The starting design is a 117-residue nanobody set against a WYL domain-containing protein from Candidatus Aeolococcaceae, where it covers a helix and the neighbouring strands.

Target sequence: MPTHDVTRVIESAVGERQVLRVTYAALDGTTATIEVEPLAIRFNKSKHRVLWVWSRRHGHVEELLWDGIEGAVPTGENFAPRPWIEPES

Starting nanobody: QVQLQESGGGLVQAGGSLRLSCAASGSTSGIIYMGWYRQAPGKQRELVAVIGSKFTIYADSVKGRFTISRDNAKNTVYLQMDSLRPEDTAVYYCNAGSNSGGFKSYWGQGTQVTVSS

In silico complex, binder last:
């Protein structure tokens, strides 16, 4: 669960298109540090908050569960807007 | 306003160690995280390591070799750099992310680290 301060970092990065390095605890119990382009903060169909990202490592759009985000900092790089369609269902 | 002062850079042989320090002064109560970014000639500035109240983040290239730590009483962060390689050569900039009426980023002047083979 990100703190209030970490939430502010993510919100700023979405608005200013800042690349983030995120510490993420996946549901399988693994923790990873990942580099992402933060695209949008949304609620999924199960009413969970999520961060939609373009994963720099994997090269596709991913959903990060909000409660799995432990930390986030800008890398110092900004990213250009990319055409993407928010996945449905 | 936050002011950042780095120290500890220098010339070292490959395999050696350095310890960087960065002291924050001014309006420090809003600081969320502190750490280092680096910029090598001809490259963009990149994240090295940062430490927040409940998280620590490293670049993949430095994991296991660099350790970031914090002394809250001194508003100071340290970067212990071990097993240095020539590709670690860069200007290292202290950075603080602060949230006092909006998110802002503050930067130090930079300190040169040169690793010779």
């Amino acid at each position: 669960m990100p703190t209030h301060d970490v939430t502010r970092v993510i919100e700023s990065a979405v608005g200013e298109r800042q690349v983030l390095r995120v510490t993420y605890a996946a549901l399988d119990g693994t923790t990873a540090t990942i580099e992402v382009e933060p695209l949008a903060i949304r609620f999924n169909k199960s009413k969970h908050r999520v961060l939609w990202v373009w994963s720099r490592r994997h090269g596709h759009v991913e959903e990060l569960l909000w409660d799995g985000i432990e930390g986030a900092v800008p890398t110092g790089e900004n990213f250009a807007p990319r055409p993407w369609i928010e996945p449905e269902s | 306003q936050v002011q950042l002062q780095e120290s500890g850079g220098g010339l070292v042989q490959a395999g050696g160690s350095l310890r960087l320090s960065c002291a924050a002064s001014g309006s420090t109560s809003g600081i969320i995280y502190m750490g280092w970014y680096r910029q090598a000639p001809g490259k963009q500035r990149e994240l090295v390591a940062v430490i927040g109240s409940k998280f620590t983040i490293y670049a993949d290239s430095v994991k296991g070799r660099f350790t970031i730590s914090r002394d809250n009483a001194k508003n100071t962060v340290y970067l212990q750099m071990d097993s240095l390689r020539p590709e670690d050569t860069a200007v290292y900039y202290c950075n603080a992310g602060s949230n006092s009426g909006g998110f802002k980023s503050y930067w130090g002047q930079g300190t040169q680290v040169t690793v010779s083979s």

Numbering runs sequentially along each chain and follows no antibody scheme. The binder's Tyr33, Leu47, Val50, Phe55 and Ile57 gather around target Val73, while its Ile32, Asn99 and Phe103 lie against the helix. From the framework, Tyr37 and Leu47 hydrogen-bond to the target backbone, and Asp60 forms a salt bridge with target Arg21. Every structure here is computed, and each change is judged by prediction, with nothing measured.

## Candidate 1

Changing tyrosine 33 to histidine in CDR1 gives a poorer predicted binder than the starting design. Tyrosine rests on target Val73 and Pro74, whereas histidine reaches only Val73, and binder Leu47 loses target Arg21. The smaller, more polar ring probably covers this nonpolar patch less well.

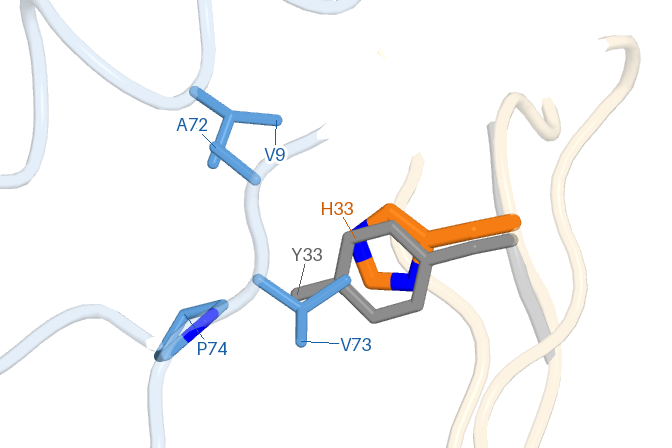
Tyrosine 33 to histidine near target Val73 and Pro74, with the old side chain gray, the new one orange and target residues blue. Each close-up shows one of several predicted models, with close polar atoms joined by dashes; a bond that most other predictions lack is treated as absent in the text.

## Candidate 2

With alanine 59 to glycine in CDR2, predicted binding is about the same, and the starting design remains the incumbent. Either residue only grazes target Arg21, so the methyl group seems to matter little, although binder Tyr37 stops packing against target Pro74.

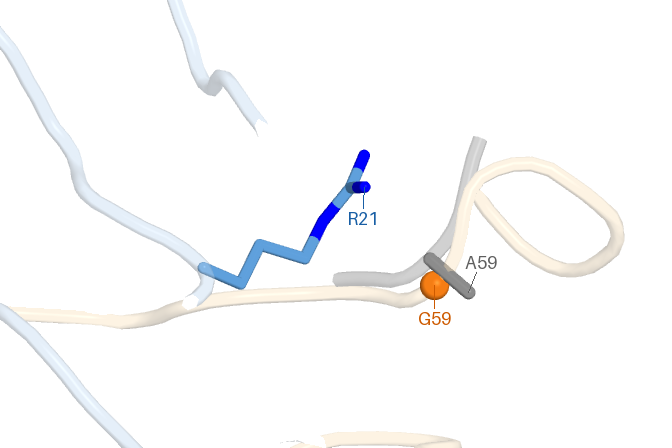
Alanine 59 to glycine beside target Arg21.

## Candidate 3

Phenylalanine 55 to asparagine, in CDR2, makes a far poorer predicted binder. The ring lies across target Val6, Gly71 and Val73, bridging helix and strand, and without it the nanobody cannot be placed reliably. A small amide presumably cannot replace that broad hydrophobic face.

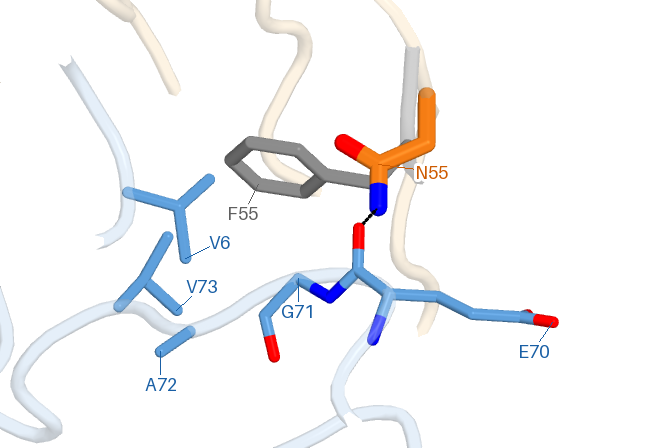
Phenylalanine 55 to asparagine with target Val6, Gly71 and Val73.

## Candidate 4

Changing isoleucine 57 to tryptophan in CDR2 yields a much poorer predicted binder. Isoleucine fits against target Arg21, Ala72 and Val73, while the variant has no dependable docking. Tryptophan is also hydrophobic, so its bulk and shape are the likelier problem.

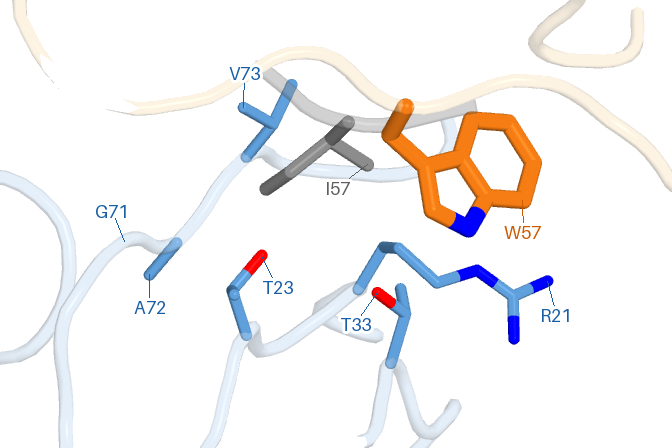
Isoleucine 57 to tryptophan near target Arg21, Ala72 and Val73.

## Candidate 5

Together, isoleucine 32 to histidine in CDR1 and asparagine 99 to aspartate in CDR3 produce a far poorer predicted binder. In the incumbent, Ile32 meets target Asp5 and Val9, and Asn99 meets target Arg8. The new complex is too uncertain to read. Lost hydrophobic contact or an acid near target Asp5 could be responsible, but neither change is isolated.

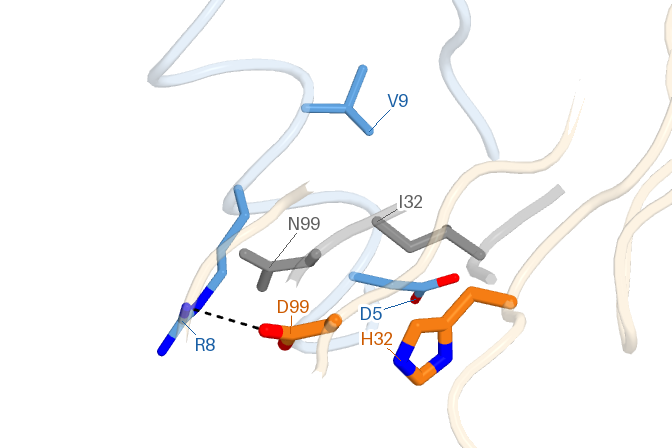
Isoleucine 32 to histidine and asparagine 99 to aspartate, with target Asp5, Arg8 and Val9.

## Candidate 6

The candidate carrying tyrosine 33 to glutamate is a much poorer predicted binder. Its position on the target is unresolved, plausibly because a carboxylate is costly to bury where the ring covers target Val73 and Pro74.

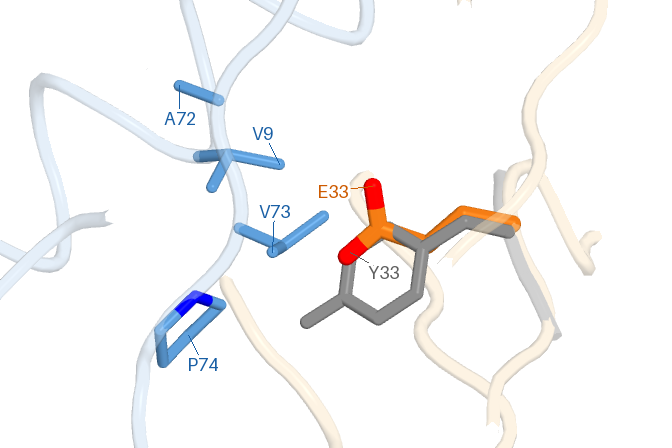
Tyrosine 33 to glutamate, laid onto the earlier design's pose, near target Val73 and Pro74.

## Candidate 7

Pairing lysine 54 to arginine in CDR2 with serine 105 to glutamine in CDR3 gives a better predicted binder, which becomes the incumbent. Lys54 brushes target Thr3 and Glu70, and Arg54 only Thr3. Ser105 has no stable contact, while the longer glutamine just reaches target Gln18 and Pro74. These light contacts do not clearly explain the gain or show which change supplies it.

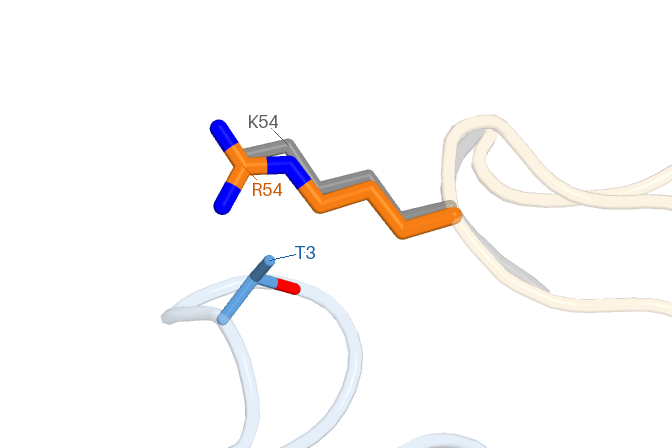
Lysine 54 to arginine beside target Thr3.

## Candidate 8

Valine 50 to leucine with tyrosine 58 to phenylalanine, both in CDR2, makes a far poorer predicted binder than the new incumbent. Val50 sits against target Val73, and Tyr58 has a backbone hydrogen bond with target Arg21. No trustworthy arrangement emerges for the variant. Leucine may crowd Val73, though the missing hydroxyl could also matter.

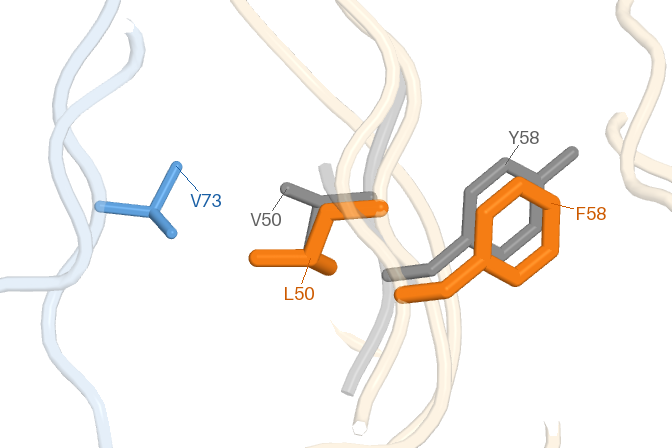
Valine 50 to leucine and tyrosine 58 to phenylalanine, with target Val73.

## Candidate 9

Combining tyrosine 58 to leucine with glutamine 105 to arginine results in a poorer predicted binder. Arg105 rests more fully on target Pro74, but Leu58 only skims target Arg21, without the hydrogen bond. Binder Leu47 also loses its packing and backbone bond with target Thr75. These losses may outweigh the added contact.

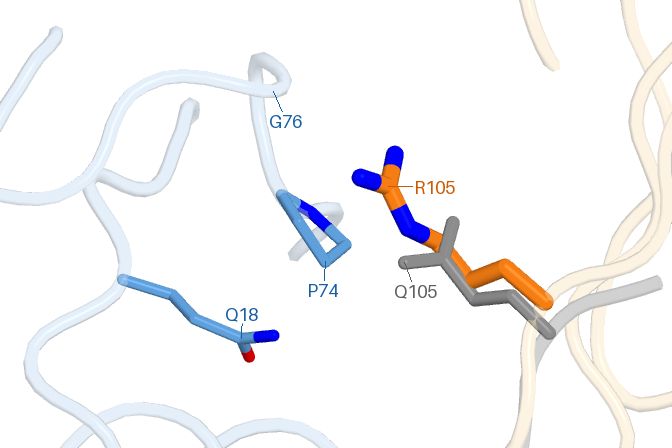
Glutamine 105 to arginine near target Gln18, Pro74 and Gly76.

## Candidate 10

Changing asparagine 99 to valine leaves predicted binding essentially level, and the incumbent stays. Its Asn99 hydrogen-bonds to target Asp5 and leans on target Arg8, whereas valine keeps only the Arg8 contact. Binder Leu47 again parts from target Thr75, so that loss need not bring a penalty.

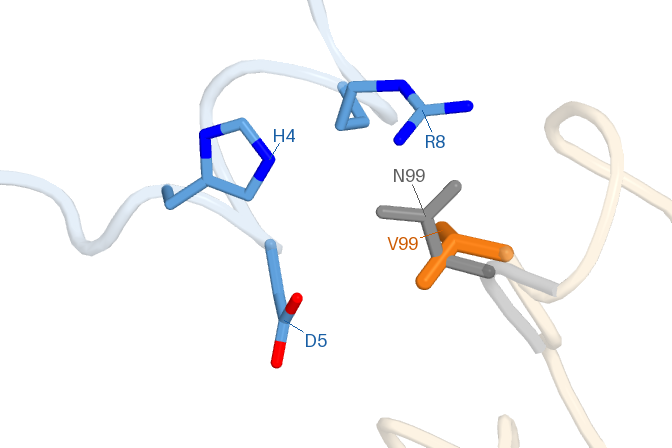
Asparagine 99 to valine with target His4, Asp5 and Arg8.

## Candidate 11

Phenylalanine 55 to lysine gives a much poorer predicted binder, with no reliable placement. A flexible, charged chain is probably an inadequate substitute for a flat ring over target Val6, Gly71 and Val73, even with target Glu70 nearby.

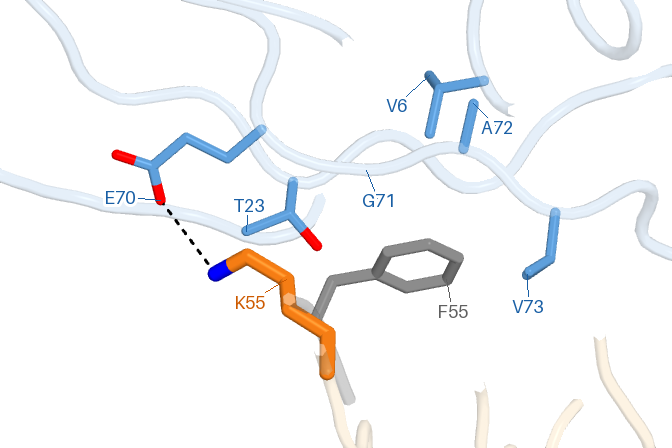
Phenylalanine 55 to lysine near target Val6, Glu70, Gly71 and Val73.

## Candidate 12

With phenylalanine 55 to glutamate, the nanobody is a far poorer predicted binder, and its docking is again uncertain. Since both charges and a neutral amide all fare badly, the likely common cause is lost nonpolar packing around target Val6 and Gly71.

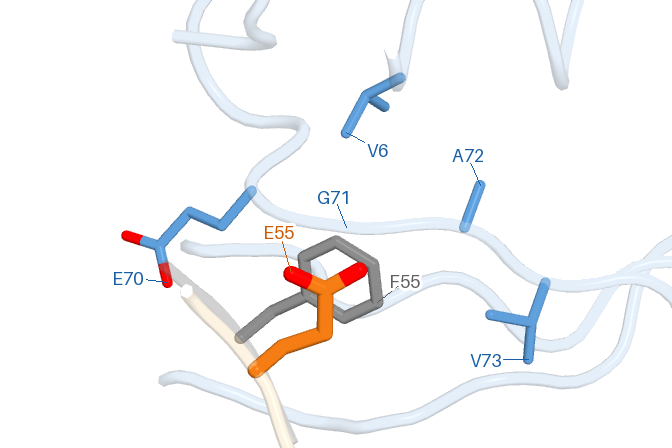
Phenylalanine 55 to glutamate beside target Val6, Glu70, Gly71 and Val73.

## Candidate 13

Changing isoleucine 57 to proline produces a much poorer predicted binder. Proline keeps none of isoleucine's hold on target Arg21, Ala72 and Val73. Binder Phe55 also trades target Val6 for Ala72, and binder Leu47 leaves Arg21. Proline's constrained backbone may disturb its neighbours as well as removing packing.

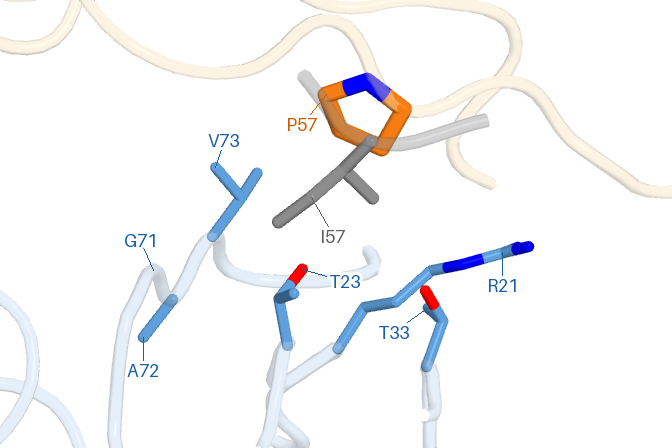
Isoleucine 57 to proline with target Arg21, Ala72 and Val73.

## Candidate 14

Serine 98 to valine, in CDR3, yields a better predicted binder and joins Arg54 and Gln105 in the incumbent. Neither residue touches the target consistently, so direct contacts do not explain the gain. One possibility is that the β-branched valine steadies the base of the loop.

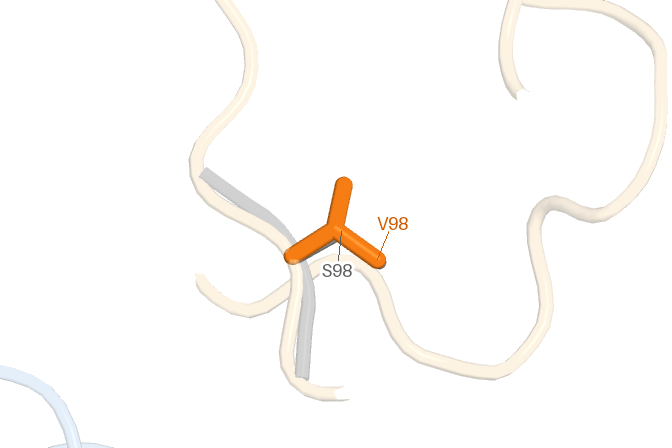
Serine 98 to valine, with no target residue close enough to be drawn.

## Candidate 15

The candidate with phenylalanine 55 to arginine is a far poorer predicted binder. In this incumbent the ring covers target Val6 and Gly71, whereas arginine lies against target Thr23 and Glu70, forming a salt bridge with the latter. Binder Tyr33 regains target Pro74, but binder Ile32, Leu47 and Arg54 lose target Val9, Arg21 and Thr3, respectively. The salt bridge apparently cannot repay the lost packing.

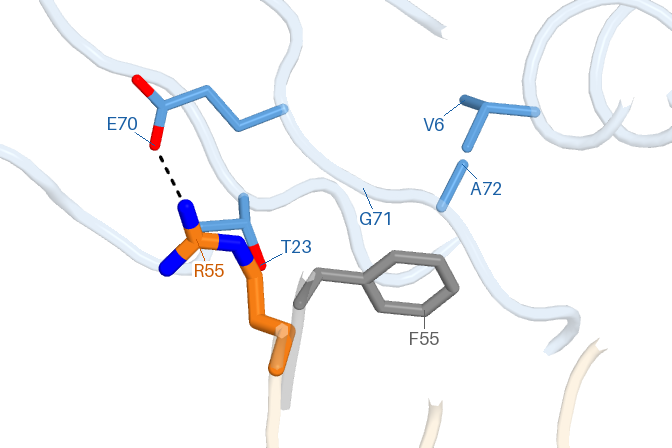
Phenylalanine 55 to arginine near target Val6, Thr23, Glu70 and Gly71.

## Candidate 16

Threonine 56 to glutamine in CDR2, alongside asparagine 99 to glutamate, makes a poorer predicted binder. Position 56 only brushes target Thr23 in either form. Glu99 stays against target Arg8 but lacks the hydrogen bond to target Asp5. Repulsion between the two acids is plausible, although Gln56 may contribute.

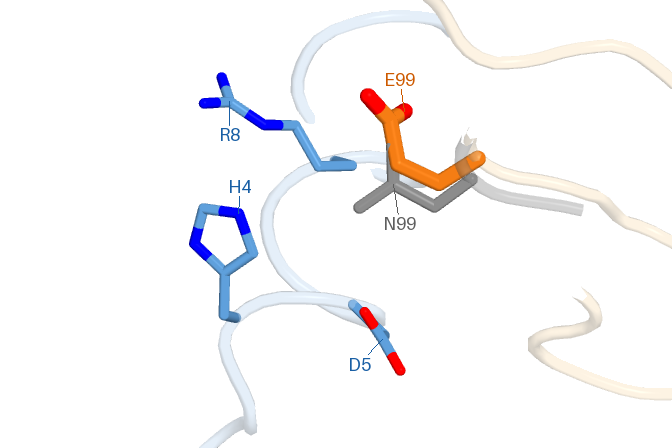
Asparagine 99 to glutamate beside target His4, Asp5 and Arg8.

## Candidate 17

Changing tyrosine 33 to threonine leads to a poorer predicted binder. Tyrosine reaches target Val73, while threonine makes no lasting contact, and binder Ile32 loses target Val9. As with histidine and glutamate, the result suggests that this position benefits from a large aromatic surface.

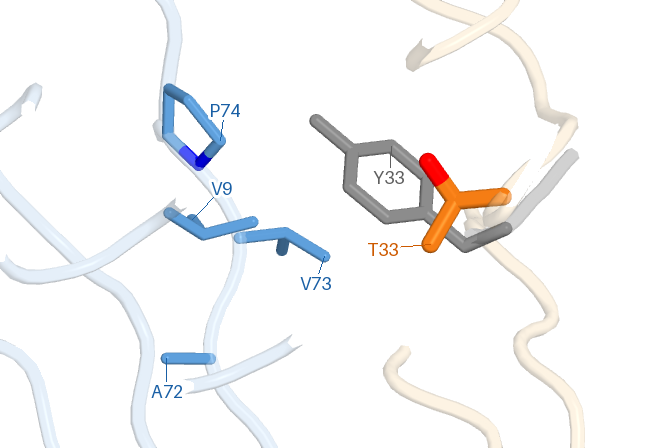
Tyrosine 33 to threonine with target Val9, Val73 and Pro74.

## Candidate 18

Asparagine 99 to valine combined with glutamine 105 to serine gives a poorer predicted binder. Val99 touches target Asp5 and Arg8 without the hydrogen bond, and Ser105 gives up the light contacts with target Gln18 and Pro74. Binder Ile32 and Leu47 lose target Val9 and Arg21, respectively. Valine alone is neutral in an earlier incumbent, which suggests, without proving, that Gln105 is useful.

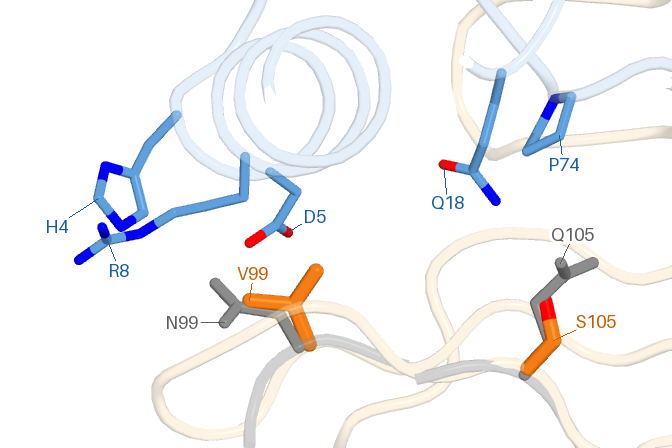
Asparagine 99 to valine and glutamine 105 to serine, with target Asp5, Arg8, Gln18 and Pro74.

## Candidate 19

With isoleucine 32 to lysine and, in CDR3, phenylalanine 103 to tyrosine, the design is a much poorer predicted binder. Ile32 contacts target Asp5 and Val9, and Phe103 contacts target Val9, Ser12 and Pro74, but the variant cannot be positioned with confidence. Both changes add polarity around Val9, and either could be responsible.

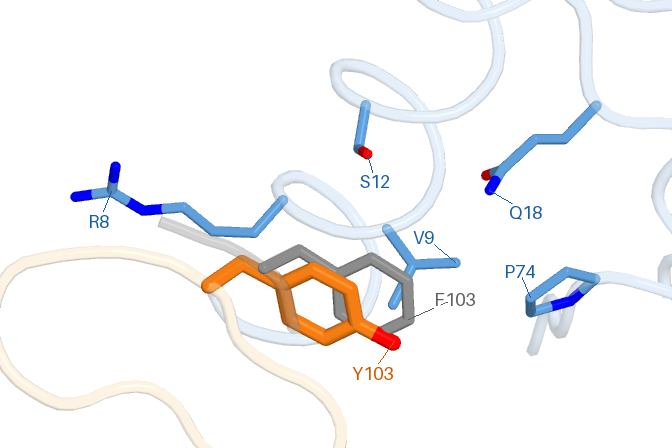
Phenylalanine 103 to tyrosine near target Val9, Ser12 and Pro74.

## The resulting design

The best design overall is candidate 14, which carries lysine 54 to arginine, serine 98 to valine and serine 105 to glutamine. It is a far better predicted binder than the starting design, and its interface is modelled with confidence.

Final nanobody: QVQLQESGGGLVQAGGSLRLSCAASGSTSGIIYMGWYRQAPGKQRELVAVIGSRFTIYADSVKGRFTISRDNAKNTVYLQMDSLRPEDTAVYYCNAGVNSGGFKQYWGQGTQVTVSS

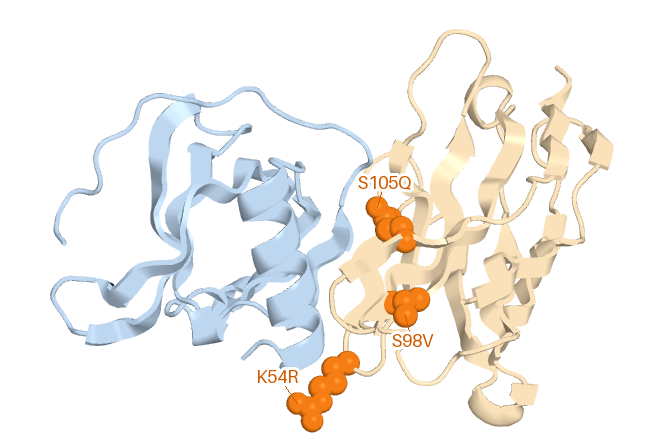
The whole final complex, with the target pale blue, the binder pale orange and side chains that differ from the start as orange spheres.

The predictions favor a binder that preserves nonpolar cover over target Val6, Val9 and the strand from Gly71 to Pro74. The clearest preferences are for aromatic rings at binder positions 55 and 33 and a compact, branched aliphatic side chain at 57. Binder Ile32, Val50, Tyr58 and Phe103 also appear worth keeping, though the evidence comes from paired changes. The framework adds hydrogen bonds through Tyr37 and Leu47 and a salt bridge through Asp60, none of these residues being varied.

The predicted gains lie outside this core, in valine at binder position 98 and the pairing of Arg54 with Gln105. Position 99 accepts asparagine or valine, while both candidates with an acid there fare worse, each with a second change. The predictions argue most strongly against polar or charged residues at 55, tryptophan or proline at 57, and glutamate at 33.